# Fitting a nanobody to a helical site on a STAS/SEC14 protein

How does a binder cover greasy side chains when charged and polar ones stand right beside them? That is the problem posed by this site on a STAS/SEC14 domain-containing protein from Alteromonadaceae, where isoleucine, leucine and methionine mingle with lysine, arginine and glutamine. The binder is a nanobody (VHH). All structures and binding effects described here are model predictions, and none is an experimental finding.

Target sequence: MTNLQEHGEYVAGRSQQTIMFAARGPWNDETLVNGSKEMGQNIQQLNLSEPWGFISCLFGESLMPPSAYNIFVKQTLIRKSMGMRCLAVVIQDSDITNTIMNQLTKAYEHAGINFAFLNDLNSAISWLKEHEIAMDHQEVTHFFQQNLFFRSHHN

Starting nanobody: QVQLVESGGGSVQAGGSLRLSCAASGTLLSFHVIGWFRQAPGKEREGVAALFRLVFYAYYADSVKGRFTVSLDNAKNTVYLQMNSLKPEDTALYYCAAKNTVDPEEVFDPDGYYWGQGTQVTVSA

Numbering runs sequentially along each chain and follows no antibody scheme. On the target, the site comprises helical residues from V33 to Q44 and from I71 to M82, plus the loop residue L48. The nanobody meets it with H32 from CDR1, much of CDR2, and V102 and P104 from CDR3.

Every mutation is in the nanobody. Each variant is built on and compared with the template, meaning the best design up to that point.

## CDR2 across the helices

Relative to the starting template, is the F52L variant a tighter or a looser binder?

Tighter, the prediction says. F52 lies against target I78, whereas the smaller leucine reaches target M82. The nanobody's L54 picks up contact with I78, though it gives up a backbone hydrogen bond to target S36. A plausible reading is that leucine lets the loop cover both hydrophobic side chains more comfortably. F52L is carried forward.

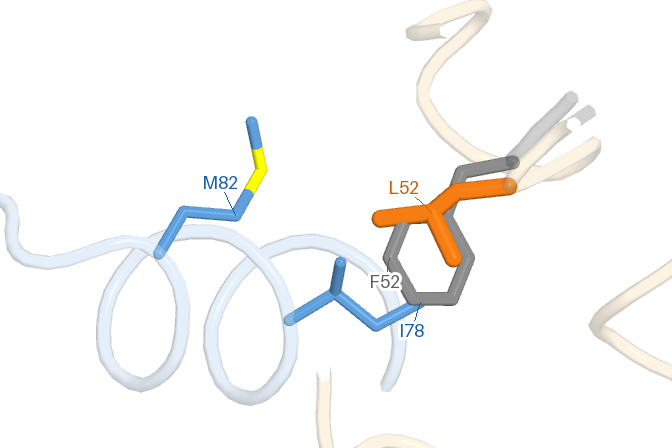
F52L is shown with target I78 and M82, with the old side chain gray, the new one orange and target residues blue, as in all the close-ups. Throughout, dashed lines are the polar contacts of just the one model drawn; the text follows the consensus of the predictions, so the two can differ.

Does the nanobody bind the target better with F56L?

No, it is predicted to bind far worse. F56 rests on target V33, S36 and K37, and with leucine there the complex has no reliable modelled arrangement. A broad ring can lie across a valine and the hydrocarbon stem of a lysine together, and leucine may be too small to do the same. The template keeps F56.

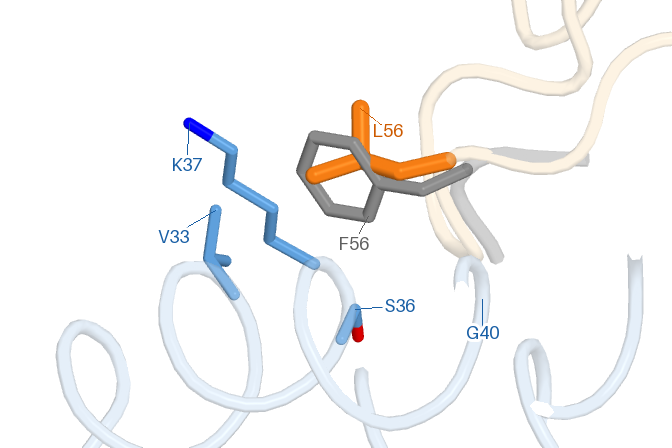
F56L is shown with target V33, S36, K37 and G40.

Does Y57N confer improved recognition of the target?

No, computed recognition worsens greatly. Y57 spans target I43, Q44, L48 and M82, linking both helical stretches and the loop. Asparagine holds no consistent contact, and the nanobody docks differently. A short, polar amide is probably a poor cover for this largely hydrophobic patch. Y57 stays.

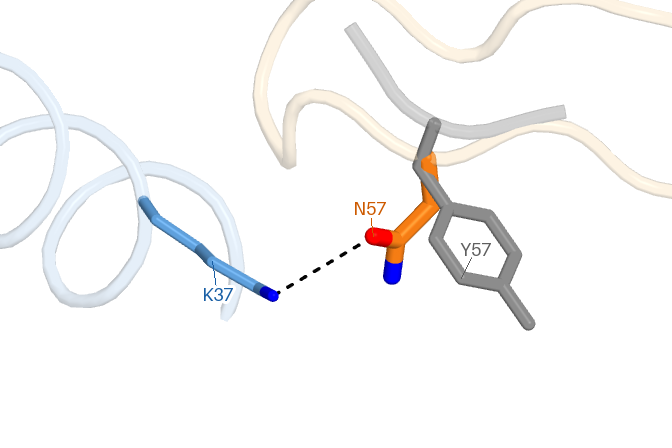
Y57N is shown near target K37, with the old binder laid onto the new pose.

Is this binder improved by L54V together with Y57L?

It appears not; predicted binding is much worse. In the template, L54 touches target K74 and I78 and hydrogen-bonds through its backbone to Q75, while Y57 covers the patch around target I43. The variant cannot be placed on the target with confidence. Both mutations keep a hydrophobic side chain but shrink it, which suggests that greasiness alone is insufficient, although their effects cannot be separated. Neither is kept.

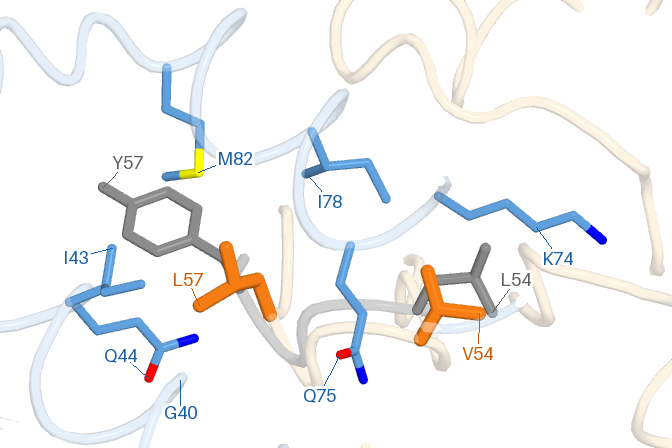
L54V and Y57L are shown with target G40, I43, Q44, K74, Q75, I78 and M82.

## CDR3 and CDR2 along the target's K74–M82 stretch

Does P104V weaken or strengthen the association with the target?

It strengthens the modelled association. Proline sits against target S81 and M82; valine keeps those contacts and adds a backbone hydrogen bond to S81. Proline has no backbone NH and restricts the chain, so replacing it may supply a donor or let the loop adjust. The nanobody's V102 also extends to target L77, and H32 comes against target K74. P104V joins the template.

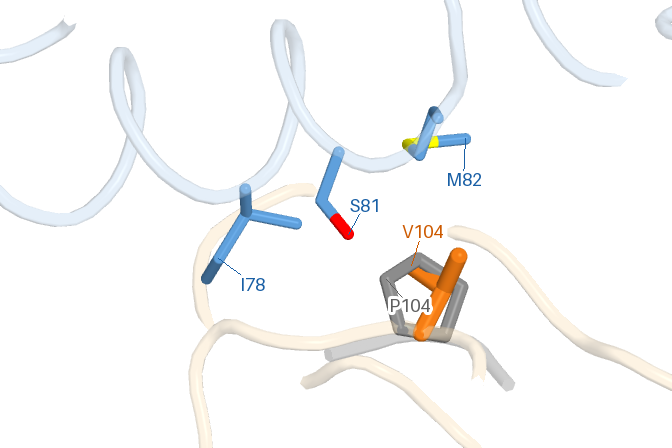
P104V is shown with target I78, S81 and M82.

Is the variant carrying V102I and D103Y a tighter or a looser binder than the template?

Looser, by prediction. Isoleucine retains valine's contacts with target L77 and I78 and adds a backbone hydrogen bond to S81. Position 103 only grazes S81 as either aspartate or tyrosine, so the new ring finds little to cover. Meanwhile, H32 loses touch with target K74. These changes do not clearly explain the decline, but they show that an extra hydrogen bond need not mean a better design. Both mutations are dropped.

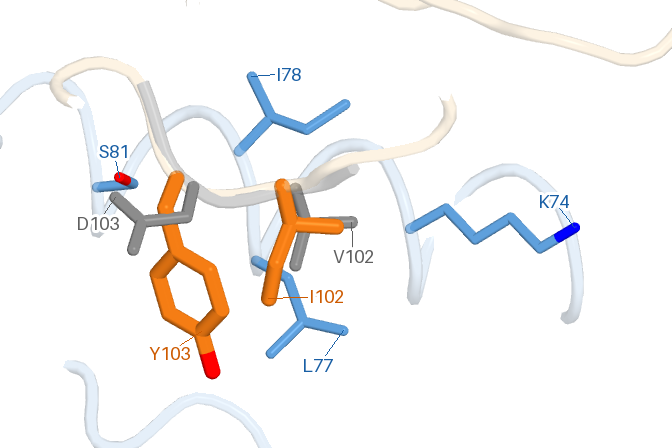
V102I and D103Y are shown with target K74, L77, I78 and S81.

Does the nanobody bind better with L52R and F56Y?

No, far worse in the prediction. L52 ordinarily meets target M82 and F56 lies over target V33, S36 and K37, but this variant yields no trustworthy docking. Arginine brings a positive charge to a hydrophobic spot near target R79, and tyrosine adds a hydroxyl that may lack room or a partner. Either could be responsible. The template is unchanged.

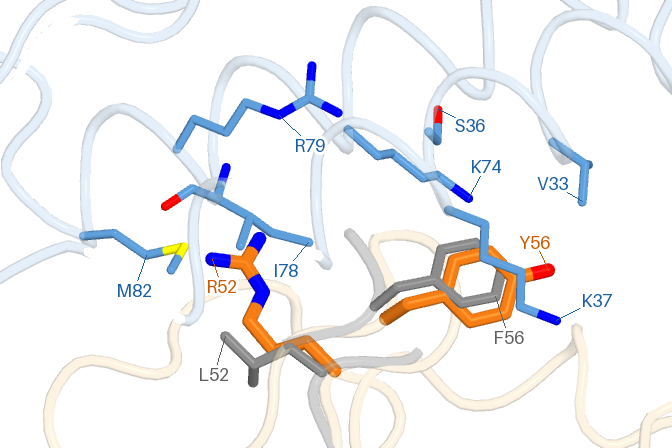
L52R and F56Y are shown with target V33, S36, K37, K74, I78, R79 and M82, with the variant laid onto the earlier design's pose.

Do Y59F and V102R together confer improved recognition?

No, predicted recognition falls sharply. Phenylalanine touches target L48 just as Y59 does. Arginine keeps the contacts of V102 with target L77 and I78 and adds a backbone hydrogen bond to S81, while H32 loses target K74. Placing a positive charge near that lysine could be costly, but the missing tyrosine hydroxyl cannot be ruled out, and the contacts alone do not account for so large a loss. Neither mutation is retained.

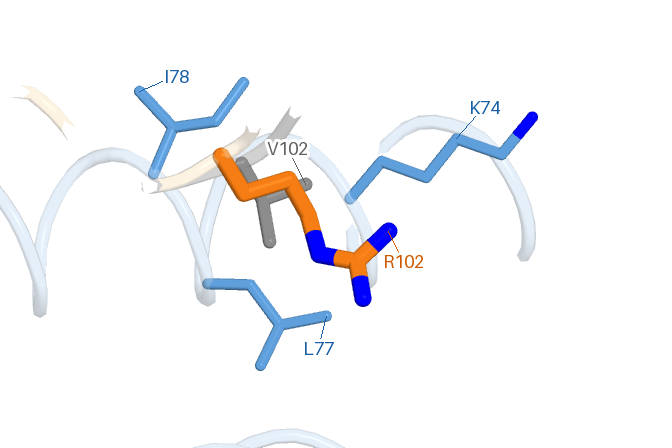
V102R is shown with target K74, L77 and I78.

Is this binder improved by V102Y?

It appears not; predicted binding is about the same. Tyrosine covers target L77 and I78 as valine does and also reaches K74, while H32 again loses its contact with that lysine. The gain and loss may offset each other. Position 102 evidently has room for a ring, and since the H32 contact disappears here without a net penalty, its loss is a weak explanation for the earlier declines. V102 stays.

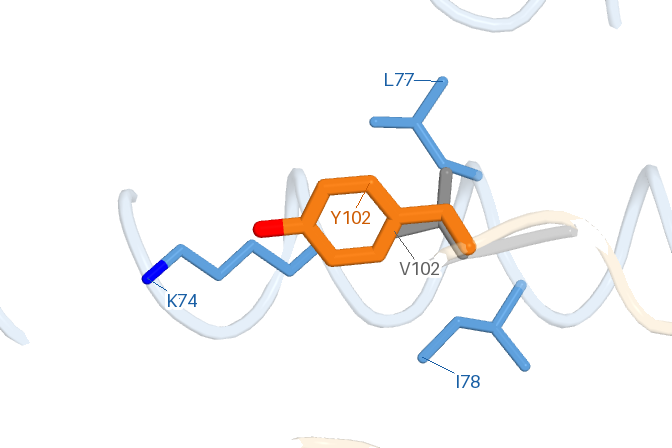
V102Y is shown with target K74, L77 and I78.

Does combining L52M with V104Y weaken or strengthen the association?

It greatly weakens the computed association. In the template both positions touch target M82, and V104 also packs against and hydrogen-bonds to S81. The variant has no dependable binding geometry. A longer chain and a bulky ring may crowd the same methionine, though neither mutation is tested alone. L52 and V104 remain.

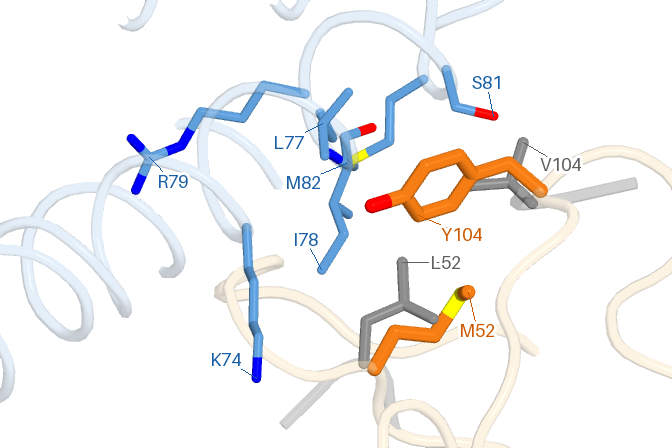
L52M and V104Y are shown with target K74, L77, I78, R79, S81 and M82, with the variant laid onto the earlier design's pose.

## The polar contacts and the hydrophobic surface between them

Relative to the template, is the variant with H32D and A58T a tighter or a looser binder?

Tighter, according to the prediction. H32 simply leans on target K74, whereas aspartate forms a salt bridge with it. At position 58, threonine preserves alanine's backbone hydrogen bond to target Q44. The new charge pair is the more obvious explanation, but threonine could also help by steadying the backbone, so the credit belongs to the pair. Both mutations enter the template.

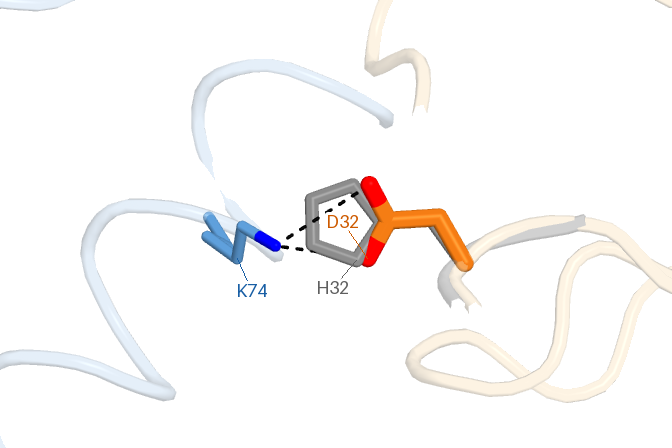
H32D is shown with target K74.

Does the nanobody bind better with Y57K?

No, its predicted binding is far worse. Of the tyrosine's partners, target I43, Q44, L48 and M82, lysine keeps only M82. The disturbance spreads: L52 leaves target M82, T58 loses its backbone hydrogen bond to Q44, and Y59 leaves L48. Added packing of D32 on target K74 and a restored L54 backbone bond to S36 do not compensate. A slender, charged chain seems unable to replace the ring that supports this part of CDR2. Y57 is retained.

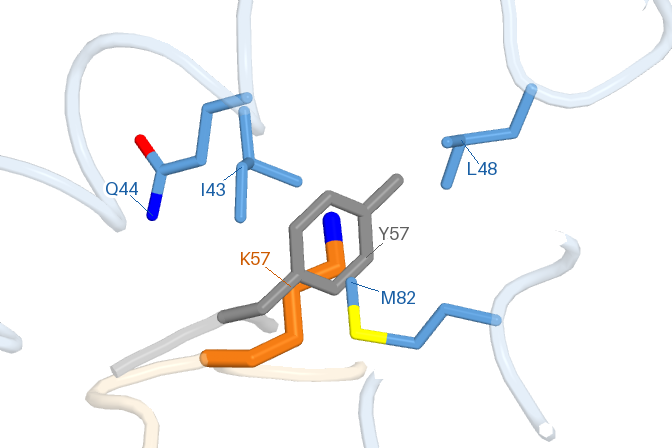
Y57K is shown with target I43, Q44, L48 and M82.

Does Y57N confer improved recognition now that the template includes P104V, H32D and A58T?

No, modelled recognition again worsens greatly. Asparagine touches target M82 this time but gives up I43, Q44 and L48. As with lysine, L52 leaves target M82 and Y59 leaves L48. New hydrogen bonds, from T58 to target Q44 and from the L54 backbone to S36, apparently cannot make up for the uncovered hydrophobic surface. The template keeps its tyrosine.

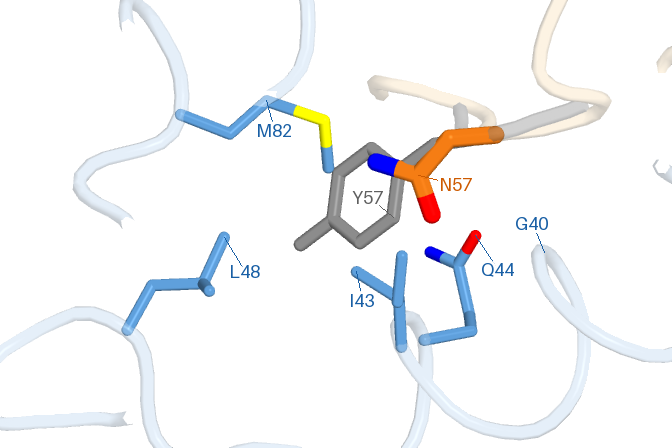
Y57N is shown with target G40, I43, Q44, L48 and M82.

Is this binder improved by D32G together with D103G?

It appears not; predicted binding worsens considerably. The salt bridge from D32 to target K74 vanishes, as does the glancing contact of D103 with S81, and neither glycine engages the target consistently. L52, Y59 and V102 also lose their contacts with target M82, L48 and L77, respectively. The lost salt bridge may matter, but glycines also make loops more flexible, and the two causes cannot be told apart. Both aspartates stay.

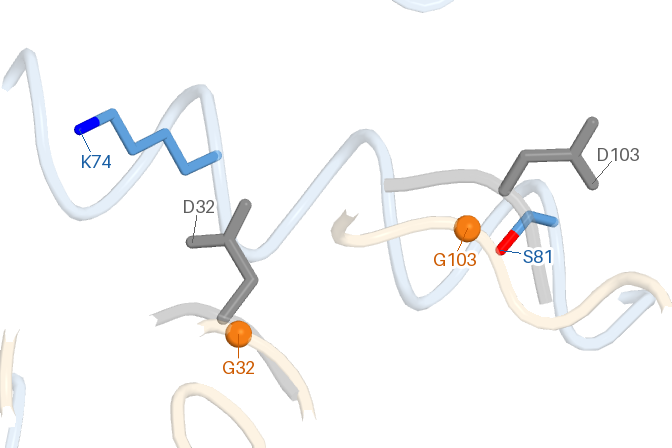
D32G and D103G are shown with target K74 and S81.

Does V102T weaken or strengthen the association?

It does neither to any clear degree in the prediction. Threonine has nearly the shape of valine and lies against the same target residues, L77 and I78. Its hydroxyl appears to be tolerated, perhaps because the position is partly exposed to water. The template keeps V102.

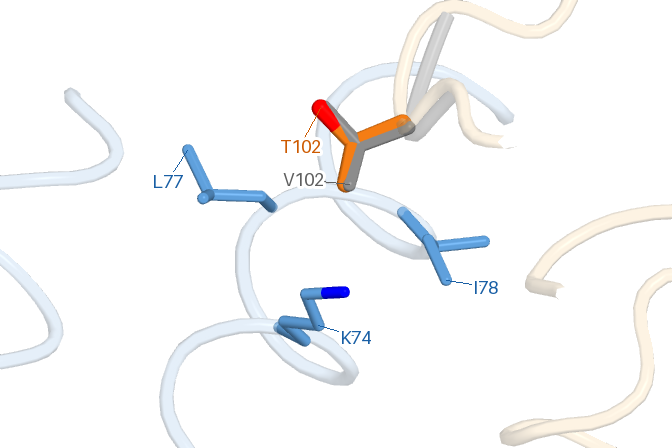
V102T is shown with target K74, L77 and I78.

Is the variant with L52I and F56L a tighter or a looser binder than the template?

Much looser, by prediction. Isoleucine at 52 touches target I78 in place of M82. Leucine at 56 keeps target S36 and K37 but falls short of V33, and L54 regains its backbone hydrogen bond to S36. Because F56L alone was very damaging on an earlier template, it may be enough to explain this result, leaving the effect of L52I uncertain. Neither is kept.

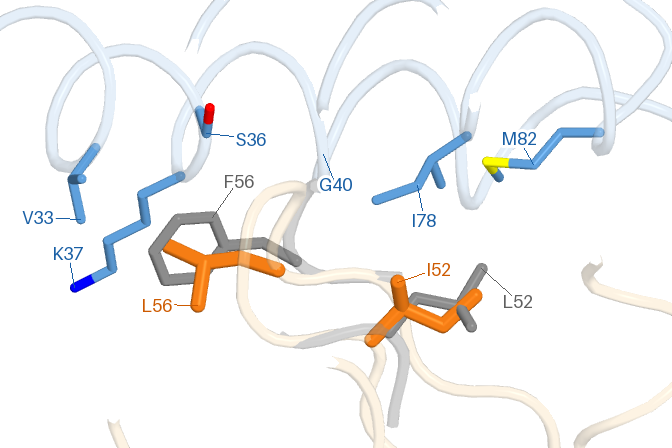
L52I and F56L are shown with target V33, S36, K37, G40, I78 and M82.

## The resulting complex

The best design carries H32D, F52L, A58T and P104V. It is predicted to bind far better than the starting nanobody, and its interface is modelled with confidence.

Final nanobody: QVQLVESGGGSVQAGGSLRLSCAASGTLLSFDVIGWFRQAPGKEREGVAALLRLVFYTYYADSVKGRFTVSLDNAKNTVYLQMNSLKPEDTALYYCAAKNTVDVEEVFDPDGYYWGQGTQVTVSA

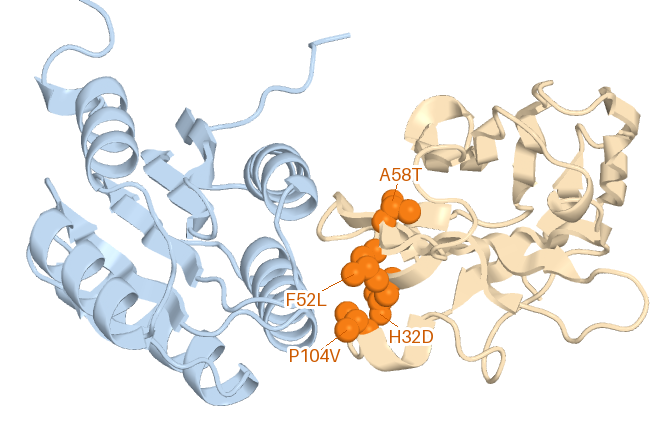
The whole final complex is shown with the target pale blue, the binder pale orange and the side chains that differ from the start as orange spheres.

## What the target wants from a binder

The predictions favor an interface built on two CDR2 rings: F56 over target V33, S36 and K37, and Y57 over target I43, Q44, L48 and M82. Leucine at 56 and asparagine or lysine at 57 are each very costly on their own. Around those rings, L54 and V55 lie along the target helix bearing K74, Q75, I78 and R79, and Y59 covers target L48, though their individual importance is not established.

Near target M82, the predictions favor modest aliphatic side chains: leucine over phenylalanine at 52, and valine over proline at 104, where the backbone can then bond to target S81. They also favor aspartate at 32 opposite target K74, together with threonine at 58, whose backbone bonds to target Q44. Position 102 is more permissive, with tyrosine and threonine each predicted to do about as well as valine against target L77 and I78.

The clearest thing to avoid is giving up either ring. Paired mutations also counsel caution about arginine at 52 or 102, extra bulk around target M82, and glycines in place of the aspartates at 32 and 103. Across these predictions, an added hydrogen bond does not rescue a variant that covers the hydrophobic surface less well.